# Mutating a minibinder against a Lactobacillus transposase

The target is a transposase from Lactobacillus, or possibly one domain of it. The site is largely helical, with a hydrophobic stretch flanked by charged side chains and polar loop residues.

Target sequence: LSLSAERDNVINYMEKLAMQANARSLNIYESIPGIAKTTAVRLVAELGDLRRFDTSAQIDAFVGIDPGRYQSGEKDSHLGITKHGNHLARKILYRAITQMETVKATQPCHITDYYDKKKRSSNSRGYKKIAIASVHKLIRTMFALIKHDQLYDYNVATHNQRL

Starting binder, 76 residues: LEPLKRLAEGMKKYAGDREVDRALRFALMTISMNILTGGEKLSPEEIELYKEFYEYFKDRDKEVADLIAKVIEESQ

Backbone model:
């Protein structure tokens, strides 16, 4: 059992070092409304360093966002890889949308602005598509903030992000 | 330096362990990206550790190995 504990200690050290090296990314993710520290830690652990990607579409592919059964788009690189992605990362990202909705009265976010607008013009059958699109917006937001080393700012996001 | 030594020790002690390899990749990729984006250069001792990481990953994980190689190249 001490051998198992020693192995676990090595794994814990490696993960702690990785989290320390990602301290800025953690702060950036936490700055996004609805993303608590625990969620930010999980996202870093599941997604790794987003700076390794060239485009947010590559992150969509890595996550494996569900195929567009509820989307009308024809071709999109992220639609074709949902079955090969990280399903835990997907679950975390979908939950983040819900959490953003919970806190939106005090922490406004361009993603919840989009989500609410689309739900007002949609029936319940369209909600899955709206949730998927909102996760795409979250991934783009995370990627842009990481690439530019910036904390989330609602005014910047609403002027520079596509809604 | 000392964090990299401990990573190499864990790598060698648990070579081939899937969960150790995953944690090791996580740490090395992030540290390596910070080095490349921050413009720091590895010390000679750190370069030797990075060469050990490269030898370990060159046949195990091309993405990680390529990143390691880039760090070595830019530090020389």
């Amino acid at each position: 059992l001490s051998l198992s504990a020693e192995r676990d200690n090595v794994i814990n050290y490696m993960e702690k070092l990785a989290m320390q090296a990602n301290a800025r990314s953690l702060n950036i993710y936490e700055s996004i409304p609805g993303i608590a520290k625990t969620t930010a830690v999980r996202l870093v652990a599941e997604l790794g360093d987003l700076r390794r990607f060239d485009t947010s579409a590559q992150i969509d592919a890595f996550v494996g966002i569900d195929p567009g059964r509820y989307q009308s788009g024809e071709k999109d690189s992220h639609l074709g890889i949902t079955k090969h992605g990280n399903h835990l990362a997907r679950k975390i990202l979908y939950r983040a949308i819900t959490q953003m909705e919970t806190v939106k009265a005090t922490q406004p976010c361009h993603i919840t602005d989009y989500y609410d607008k689309k739900k007002r013009s949609s029936n319940s059958r369209g909600y899955k598509k709206i949730a998927i699109a909102s996760v795409h917006k979250l991934i783009r937001t995370m990627f842009a903030l990481i690439k530019h080393d910036q904390l989330y700012d609602y005014n910047v996001a609403t002027h520079n992000q596509r809604l | 330096l000392e964090p990299l030594k401990r990573l190499a020790e864990g790598m060698k002690k648990y070579a081939g362990d899937r969960e150790v390899d995953r944690a090791l990749r996580f740490a090395l990729m992030t540290i390596s990206m910070n080095i490349l984006t921050g413009g720091e250069k590895l010390s000679p001792e750190e370069i030797e550790l990075y060469k050990e990481f490269y030898e370990y990953f060159k046949d195990r994980d091309k993405e990680v190995a390529d990143l390691i190689a880039k760090v070595i190249e830019e530090s020389q």

The binder meets the site mainly through its first two helices. Every structure and binding outcome here comes from computation, not measurement. Mutations are always in the binder, and each variant is built on and compared with the reference, the best design so far.

## Arg25Asn

Arg25, on helix 2, makes no lasting contact with the target. With asparagine there, predicted affinity is essentially unchanged, and the reference stays. Asn25 finds no partner either, which probably explains the indifference.

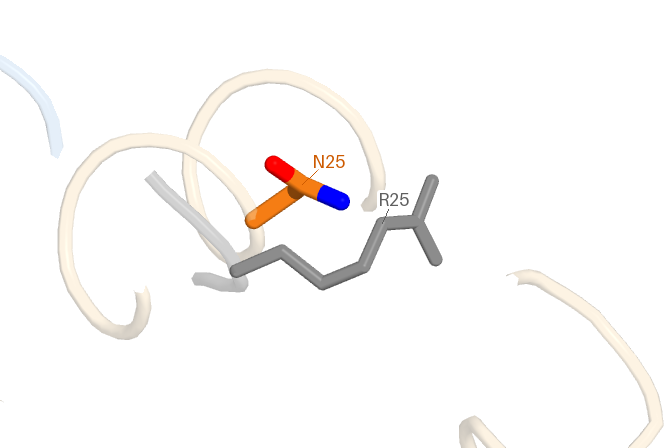
Arg25Asn, with the old side chain gray and the new one orange; target residues, blue in close-ups, are too distant to appear here. Throughout, dashed lines are the polar contacts of just the one model drawn; some don't hold up in repeat predictions, and the text doesn't count them.

## Glu2Val + Val20Phe

Glu2 on helix 1 grazes target Tyr13, while Val20 on helix 2 rests against target Ile11 and Met14. The pair is predicted to destabilize the complex severely.

Val2 makes no steady contact. Phe20 adds target Val10, but binder Tyr14 loses that same residue, and packing on target Leu17 and Ala18 also suffers. The ring may be crowding a surface that valine already fits.

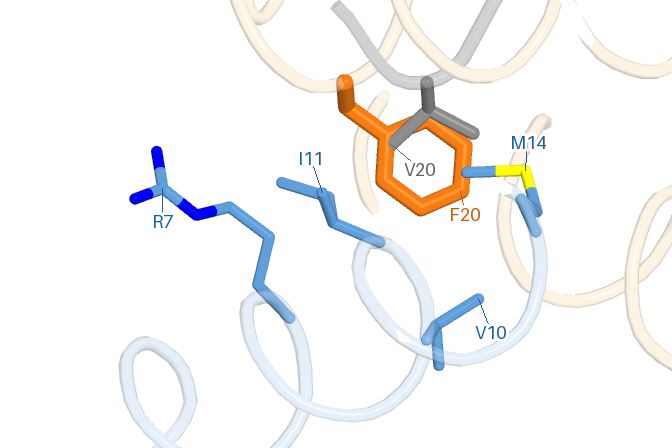
Val20Phe beside target Arg7, Val10, Ile11 and Met14.

## Leu7Ile + Asn34Asp

Leu7 on helix 1 lies against target Met14 and Leu17. Asn34 on helix 2 hydrogen-bonds to target Arg51 and the Ala21 backbone. Predicted affinity is lower for this variant.

Ile7 trades target Leu17 for Tyr13. Asp34 loses both hydrogen bonds and puts a negative charge near target Asp49. Either the shifted packing or the unfavorable polar chemistry could be responsible.

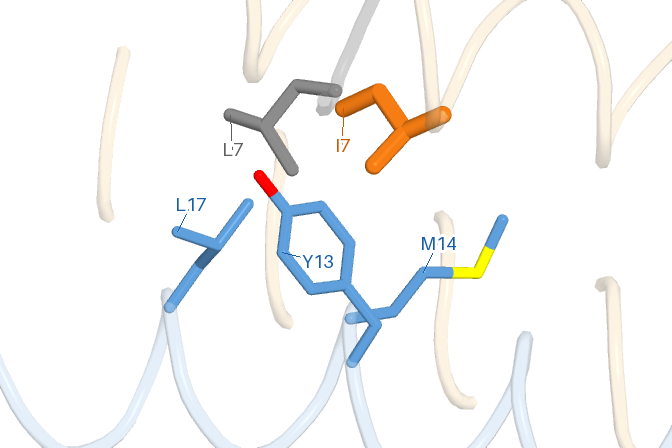
Leu7Ile with target Tyr13, Met14 and Leu17.

## Ala8Tyr + Met29Gln

Ala8 on helix 1 has no regular target partner, and Met29 on helix 2 leans on target Arg52. Together the mutations are predicted to stabilize the complex, and both enter the reference.

Gln29 keeps the packing and adds hydrogen bonds to target Arg52 and the Asp49 backbone. An amide, both donor and acceptor, plausibly suits this polar patch. Tyr8 stays off the target, although an indirect contribution cannot be excluded.

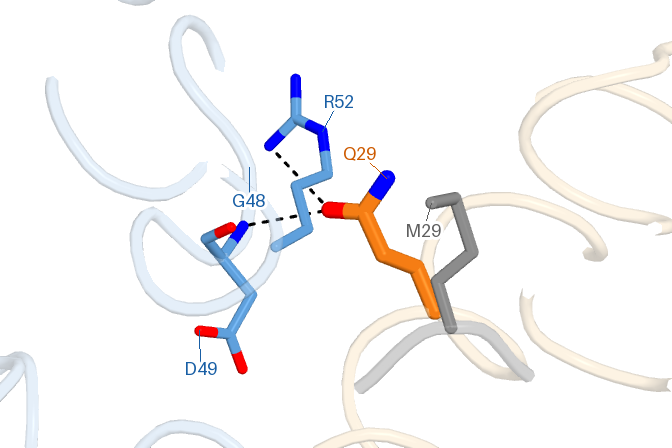
Met29Gln near target Gly48, Asp49 and Arg52.

## Arg25Asn + Thr30Asn

Arg25 is still without a partner, whereas Thr30 on helix 2 touches target Ala21 and Asn22, hydrogen-bonding to the latter. Predicted affinity is higher, so both mutations are carried forward.

Asn30 retains the bond to target Asn22 and packs against Ala18 instead of Ala21. Binder Phe26 gains target Glu15, though binder Asn34 loses its hydrogen bonds. Since Arg25Asn alone was neutral, the gain probably comes from Asn30, perhaps through a better seating of helix 2.

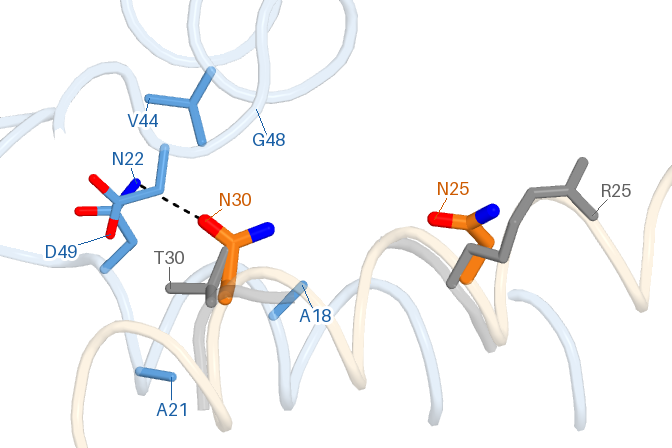
Thr30Asn and Arg25Asn, with target residues including Ala18, Ala21 and Asn22.

## Asn30Lys + Ile31Tyr

Asn30 sits against target Ala18 and Asn22, and its neighbor Ile31 brushes target Leu17 and Ala21. Here predicted affinity is far lower. The binder cannot be placed reliably, so no contacts explain the loss, though two larger side chains may simply not fit.

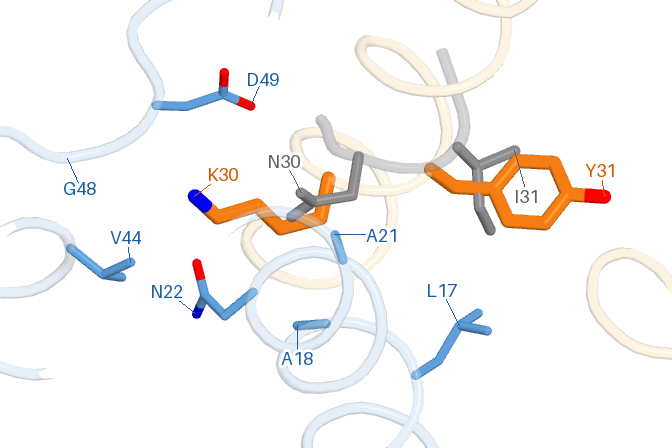
Asn30Lys and Ile31Tyr, with target residues including Leu17, Ala18, Ala21 and Asn22.

## Arg6Pro + Glu63Leu

Arg6 on helix 1 contacts target Tyr13, and Glu63 on helix 4 forms a salt bridge with target Arg52. The prediction is a strongly destabilized complex.

Pro6 still reaches target Tyr13, but Leu63 loses the bridge. Proline also lacks the backbone NH that a helix uses for hydrogen bonding, so both mutations are plausible causes.

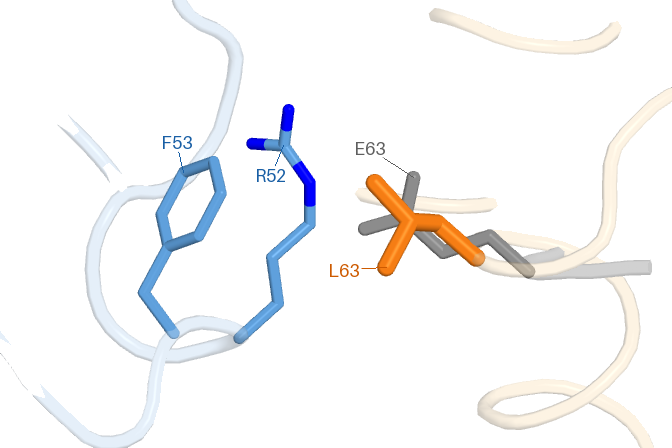
Glu63Leu next to target Arg52 and Phe53.

## Arg6Glu + Asp17Ser

Arg6 rests on target Tyr13, while Asp17, in the loop between the first two helices, makes a salt bridge to target Arg7. Predicted affinity hardly moves, and neither mutation is kept.

Glu6 preserves the tyrosine contact despite its reversed charge. Ser17 only skims target Arg7, but binder Val20 now packs there and binder Glu19 keeps its own bridge, which may cushion the loss.

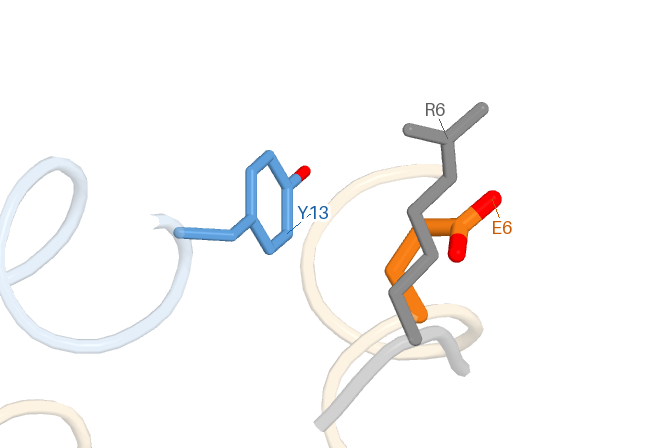
Arg6Glu against target Tyr13.

## Tyr14Arg + Val20Tyr

Tyr14 on helix 1 covers target Arg7 and Val10 and hydrogen-bonds to the Arg7 backbone. Val20 meets target Ile11 and Met14. This combination is predicted to destabilize the complex greatly.

No trustworthy bound arrangement emerges. A positive charge near target Arg7 and extra bulk at binder position 20 are reasonable suspects, but only on chemical grounds.

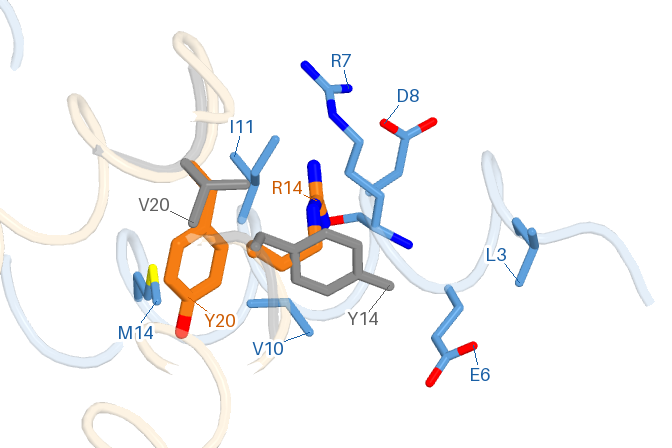
Tyr14Arg and Val20Tyr laid onto the earlier design's pose, near target Arg7, Val10, Ile11 and Met14.

## Asp21Asn + Gln29Met

Asp21 on helix 2 has no persistent target contact, and Gln29 hydrogen-bonds to target Asp49 and Arg52. The variant has lower predicted affinity.

Asn21 remains uninvolved, while Met29 makes only glancing contact with target Gly48 and Arg52. This again suggests that the glutamine's hydrogen bonds matter, though again a second mutation clouds the comparison.

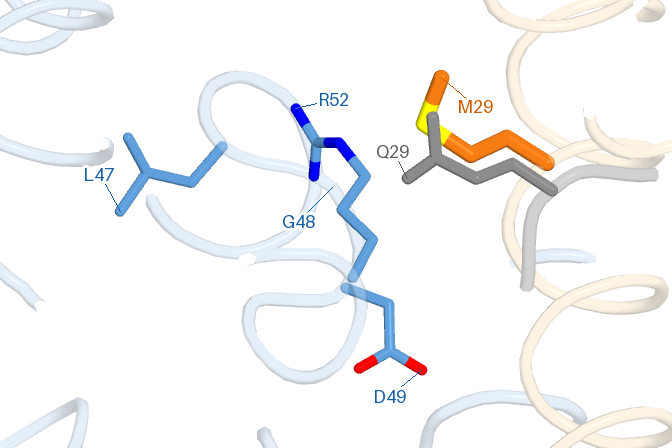
Gln29Met beside target Leu47, Gly48, Asp49 and Arg52.

## Met33Tyr

Met33 on helix 2 lies across target Asp49, Arg51 and Arg52. With tyrosine, predicted affinity is much lower.

Tyr33 loses target Arg51, and binder Gln29 gives up both its bond to the target Asp49 backbone and its packing on Arg52. A rigid ring apparently cannot follow this surface as flexible methionine does.

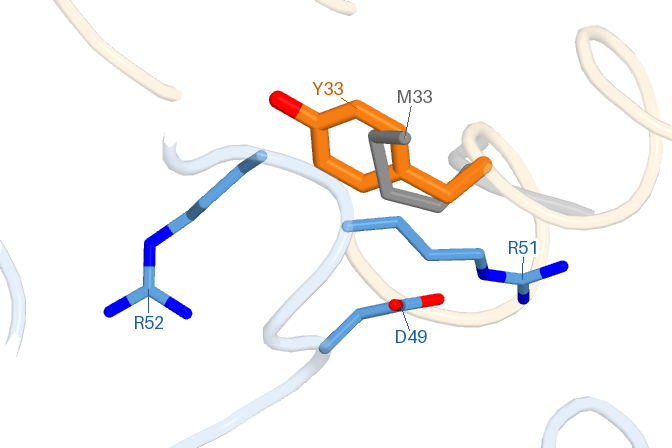
Met33Tyr with target Asp49, Arg51 and Arg52.

## Tyr14Glu

Tyr14, which contacts target Arg7 and Val10, now changes alone. The mutation is predicted to destabilize the complex sharply.

Glu14 touches both residues but loses the backbone hydrogen bond and forms no salt bridge with target Arg7. A short, charged side chain is probably a poor substitute for the ring beside a valine.

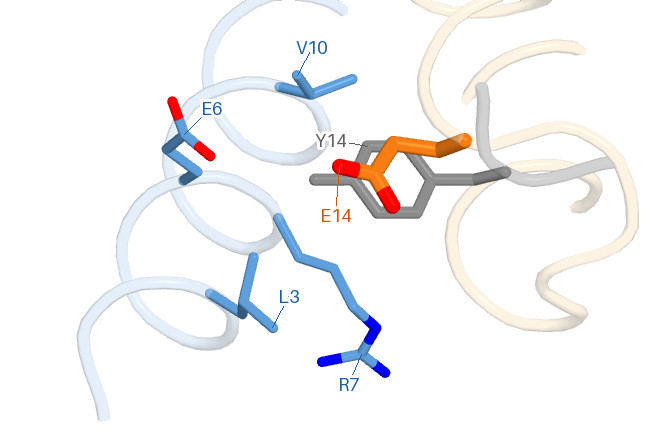
Tyr14Glu among target Leu3, Glu6, Arg7 and Val10.

## Asn30Leu

Asn30 packs against target Ala18 and hydrogen-bonds to target Asn22. Leucine leaves predicted affinity far lower.

Leu30 extends to target Gly48 and Asp49, but the hydrogen bond is gone, and binder Phe26 loses target Glu15. Leucine is similar in size to asparagine, so the likely cost is covering polar groups without offering them a partner.

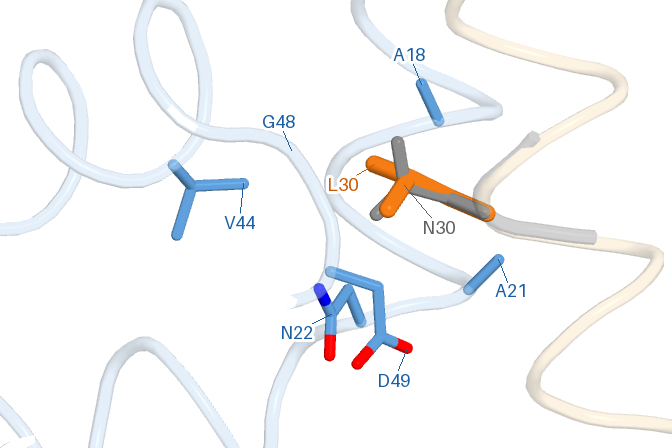
Asn30Leu near target Ala18, Asn22, Gly48 and Asp49.

## Phe26Tyr + Ile31Val

Phe26 on helix 2 nestles among target Glu15, Ala18, Met19, Val44 and Ala45. Ile31 lightly touches target Leu17 and Ala21. A large destabilization is predicted.

Tyr26 retains only target Ala18, while Val31 settles against target Leu17. The mostly nonpolar pocket may not accommodate the added hydroxyl, although the valine's effect is not separated out.

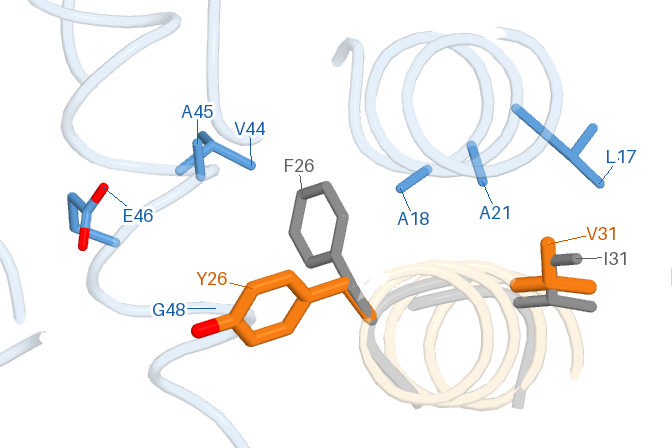
Phe26Tyr and Ile31Val, with target residues including Leu17, Ala18, Val44 and Ala45.

## Phe26Leu

Phe26 starts in the same pocket, between target Ala18 and Ala45 and their neighbors. Leucine is predicted to stabilize the complex and joins the reference.

Leu26 contacts just those alanines, so added packing does not explain the gain. Perhaps a smaller hydrophobic side chain fits with less strain.

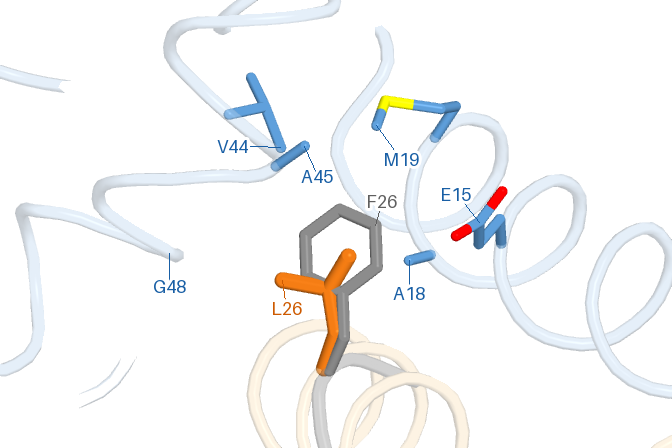
Phe26Leu amid target Glu15, Ala18, Met19, Val44, Ala45 and Gly48.

## Glu19Arg

Glu19, early in helix 2, forms a salt bridge with target Arg7. Reversing its charge leaves predicted affinity about level, and the reference keeps glutamate.

Arg19 finds other target partners, bridging to Glu15, hydrogen-bonding to Asn12 and touching Ile11. These gains may offset the lost bridge and losses elsewhere, including binder Tyr14's hydrogen bond.

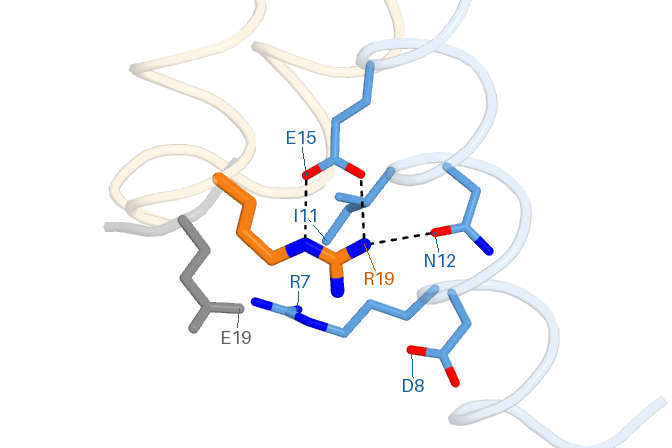
Glu19Arg with target Arg7, Asp8, Ile11, Asn12 and Glu15.

## Ala23Ile + Asn30Phe

Ala23 on helix 2 faces target Ile11 and Met14, and Asn30 engages target Ala18 and Asn22. Predicted affinity comes out lower.

Ile23 adds target Glu15, and Phe30 spreads onto target Ala21, Val44, Gly48 and Asp49. However, the hydrogen bond to target Asn22 disappears, as does a salt bridge from binder Arg22 to target Glu46. The wider packing seemingly fails to repay these polar losses.

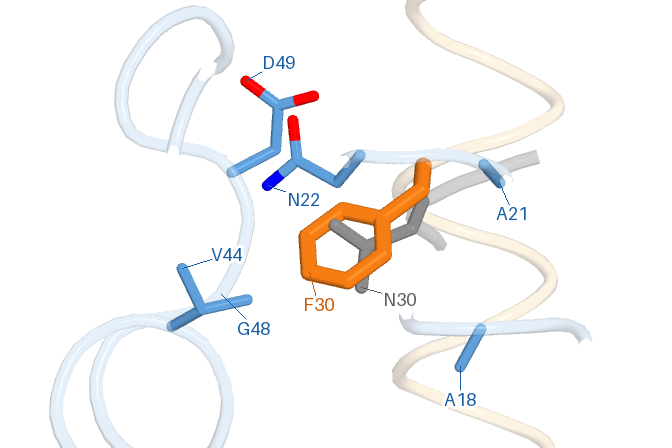
Asn30Phe against target Ala18, Ala21, Asn22, Val44, Gly48 and Asp49.

## Asn34Arg + Leu67Asp

Asn34 by now only grazes target Ala21 and Arg51, and Leu67 on helix 4 has no steady target contact. The pair is predicted to destabilize the complex heavily.

The binder's placement is too uncertain to read contacts from. Arg34 might repel target Arg51, or Asp67 might disrupt the binder's own hydrophobic packing.

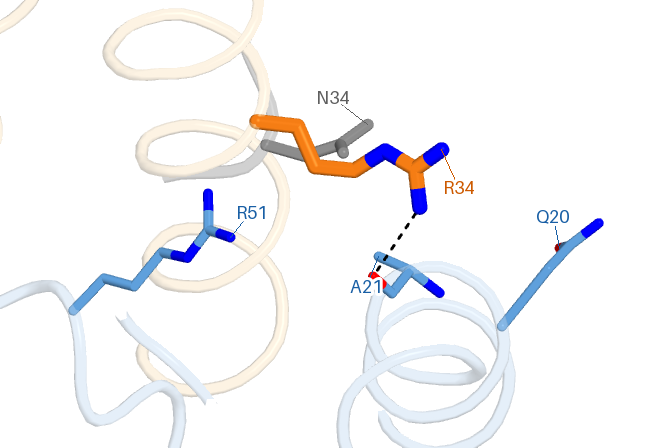
Asn34Arg near target Gln20, Ala21 and Arg51.

## Glu19Ile

Glu19 both packs against target Arg7 and pairs with its charge. Isoleucine gives a lower predicted affinity.

Ile19 touches target Arg7 and Ile11 but cannot form a salt bridge. Arginine replaced the bridge with another and was tolerated, which suggests that this position benefits from a charge pair.

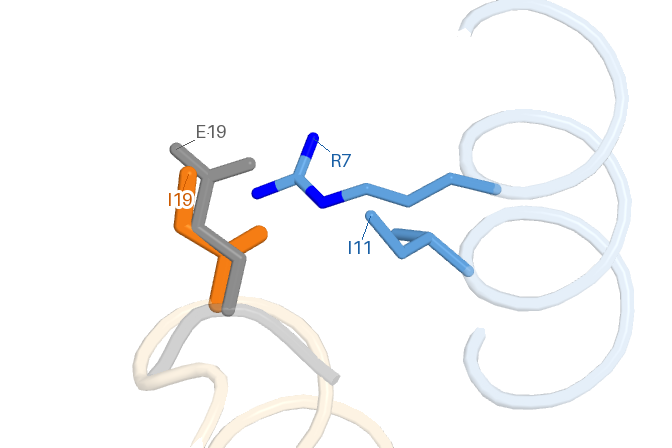
Glu19Ile beside target Arg7 and Ile11.

## The final design and what the target wants

The best design is the Phe26Leu variant, carrying Ala8Tyr + Arg25Asn + Phe26Leu + Met29Gln + Thr30Asn. Its predicted affinity is far higher than the starting binder's, and its interface is modelled with confidence.

Final sequence: LEPLKRLYEGMKKYAGDREVDRALNLALQNISMNILTGGEKLSPEEIELYKEFYEYFKDRDKEVADLIAKVIEESQ

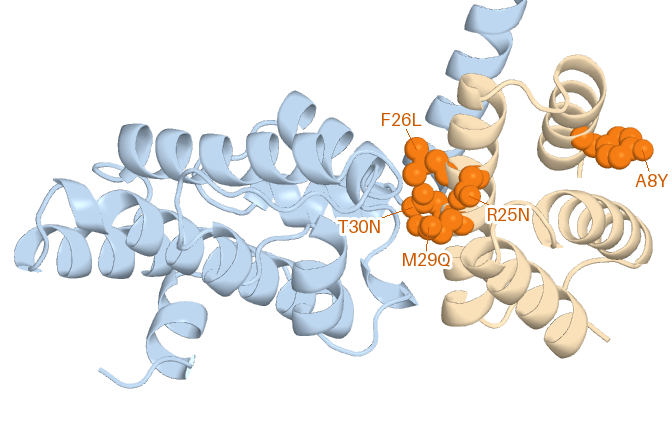
The final complex, with the target pale blue, the binder pale orange and the side chains that differ from the start as orange spheres.

The predictions favor compact nonpolar side chains along the target's hydrophobic stretch. Binder Leu7, Val20, Ala23, Leu24 and Ala27 surround target Met14, and leucine is preferred to phenylalanine at binder position 26. Near target Arg7, they favor tyrosine at binder position 14 and a side chain able to form a salt bridge at 19.

At the polar end, the favored arrangement has binder Asn30 bonding to target Asn22, and binder Gln29 to target Asp49 and Arg52. Flexible binder Met33 lies alongside, while binder Thr37 and Glu63 engage target Arg51 and Arg52, respectively.

Single mutations argue against Glu14, Ile19, Leu30 and Tyr33 in the binder. Paired mutations warn, less directly, against aromatics at 20, tyrosine at 26, charges at 30, 34 or 67, proline in helix 1 and loss of the Glu63 bridge. Overall, the predictions reward close fit and satisfied polar groups more than a larger spread of contacts.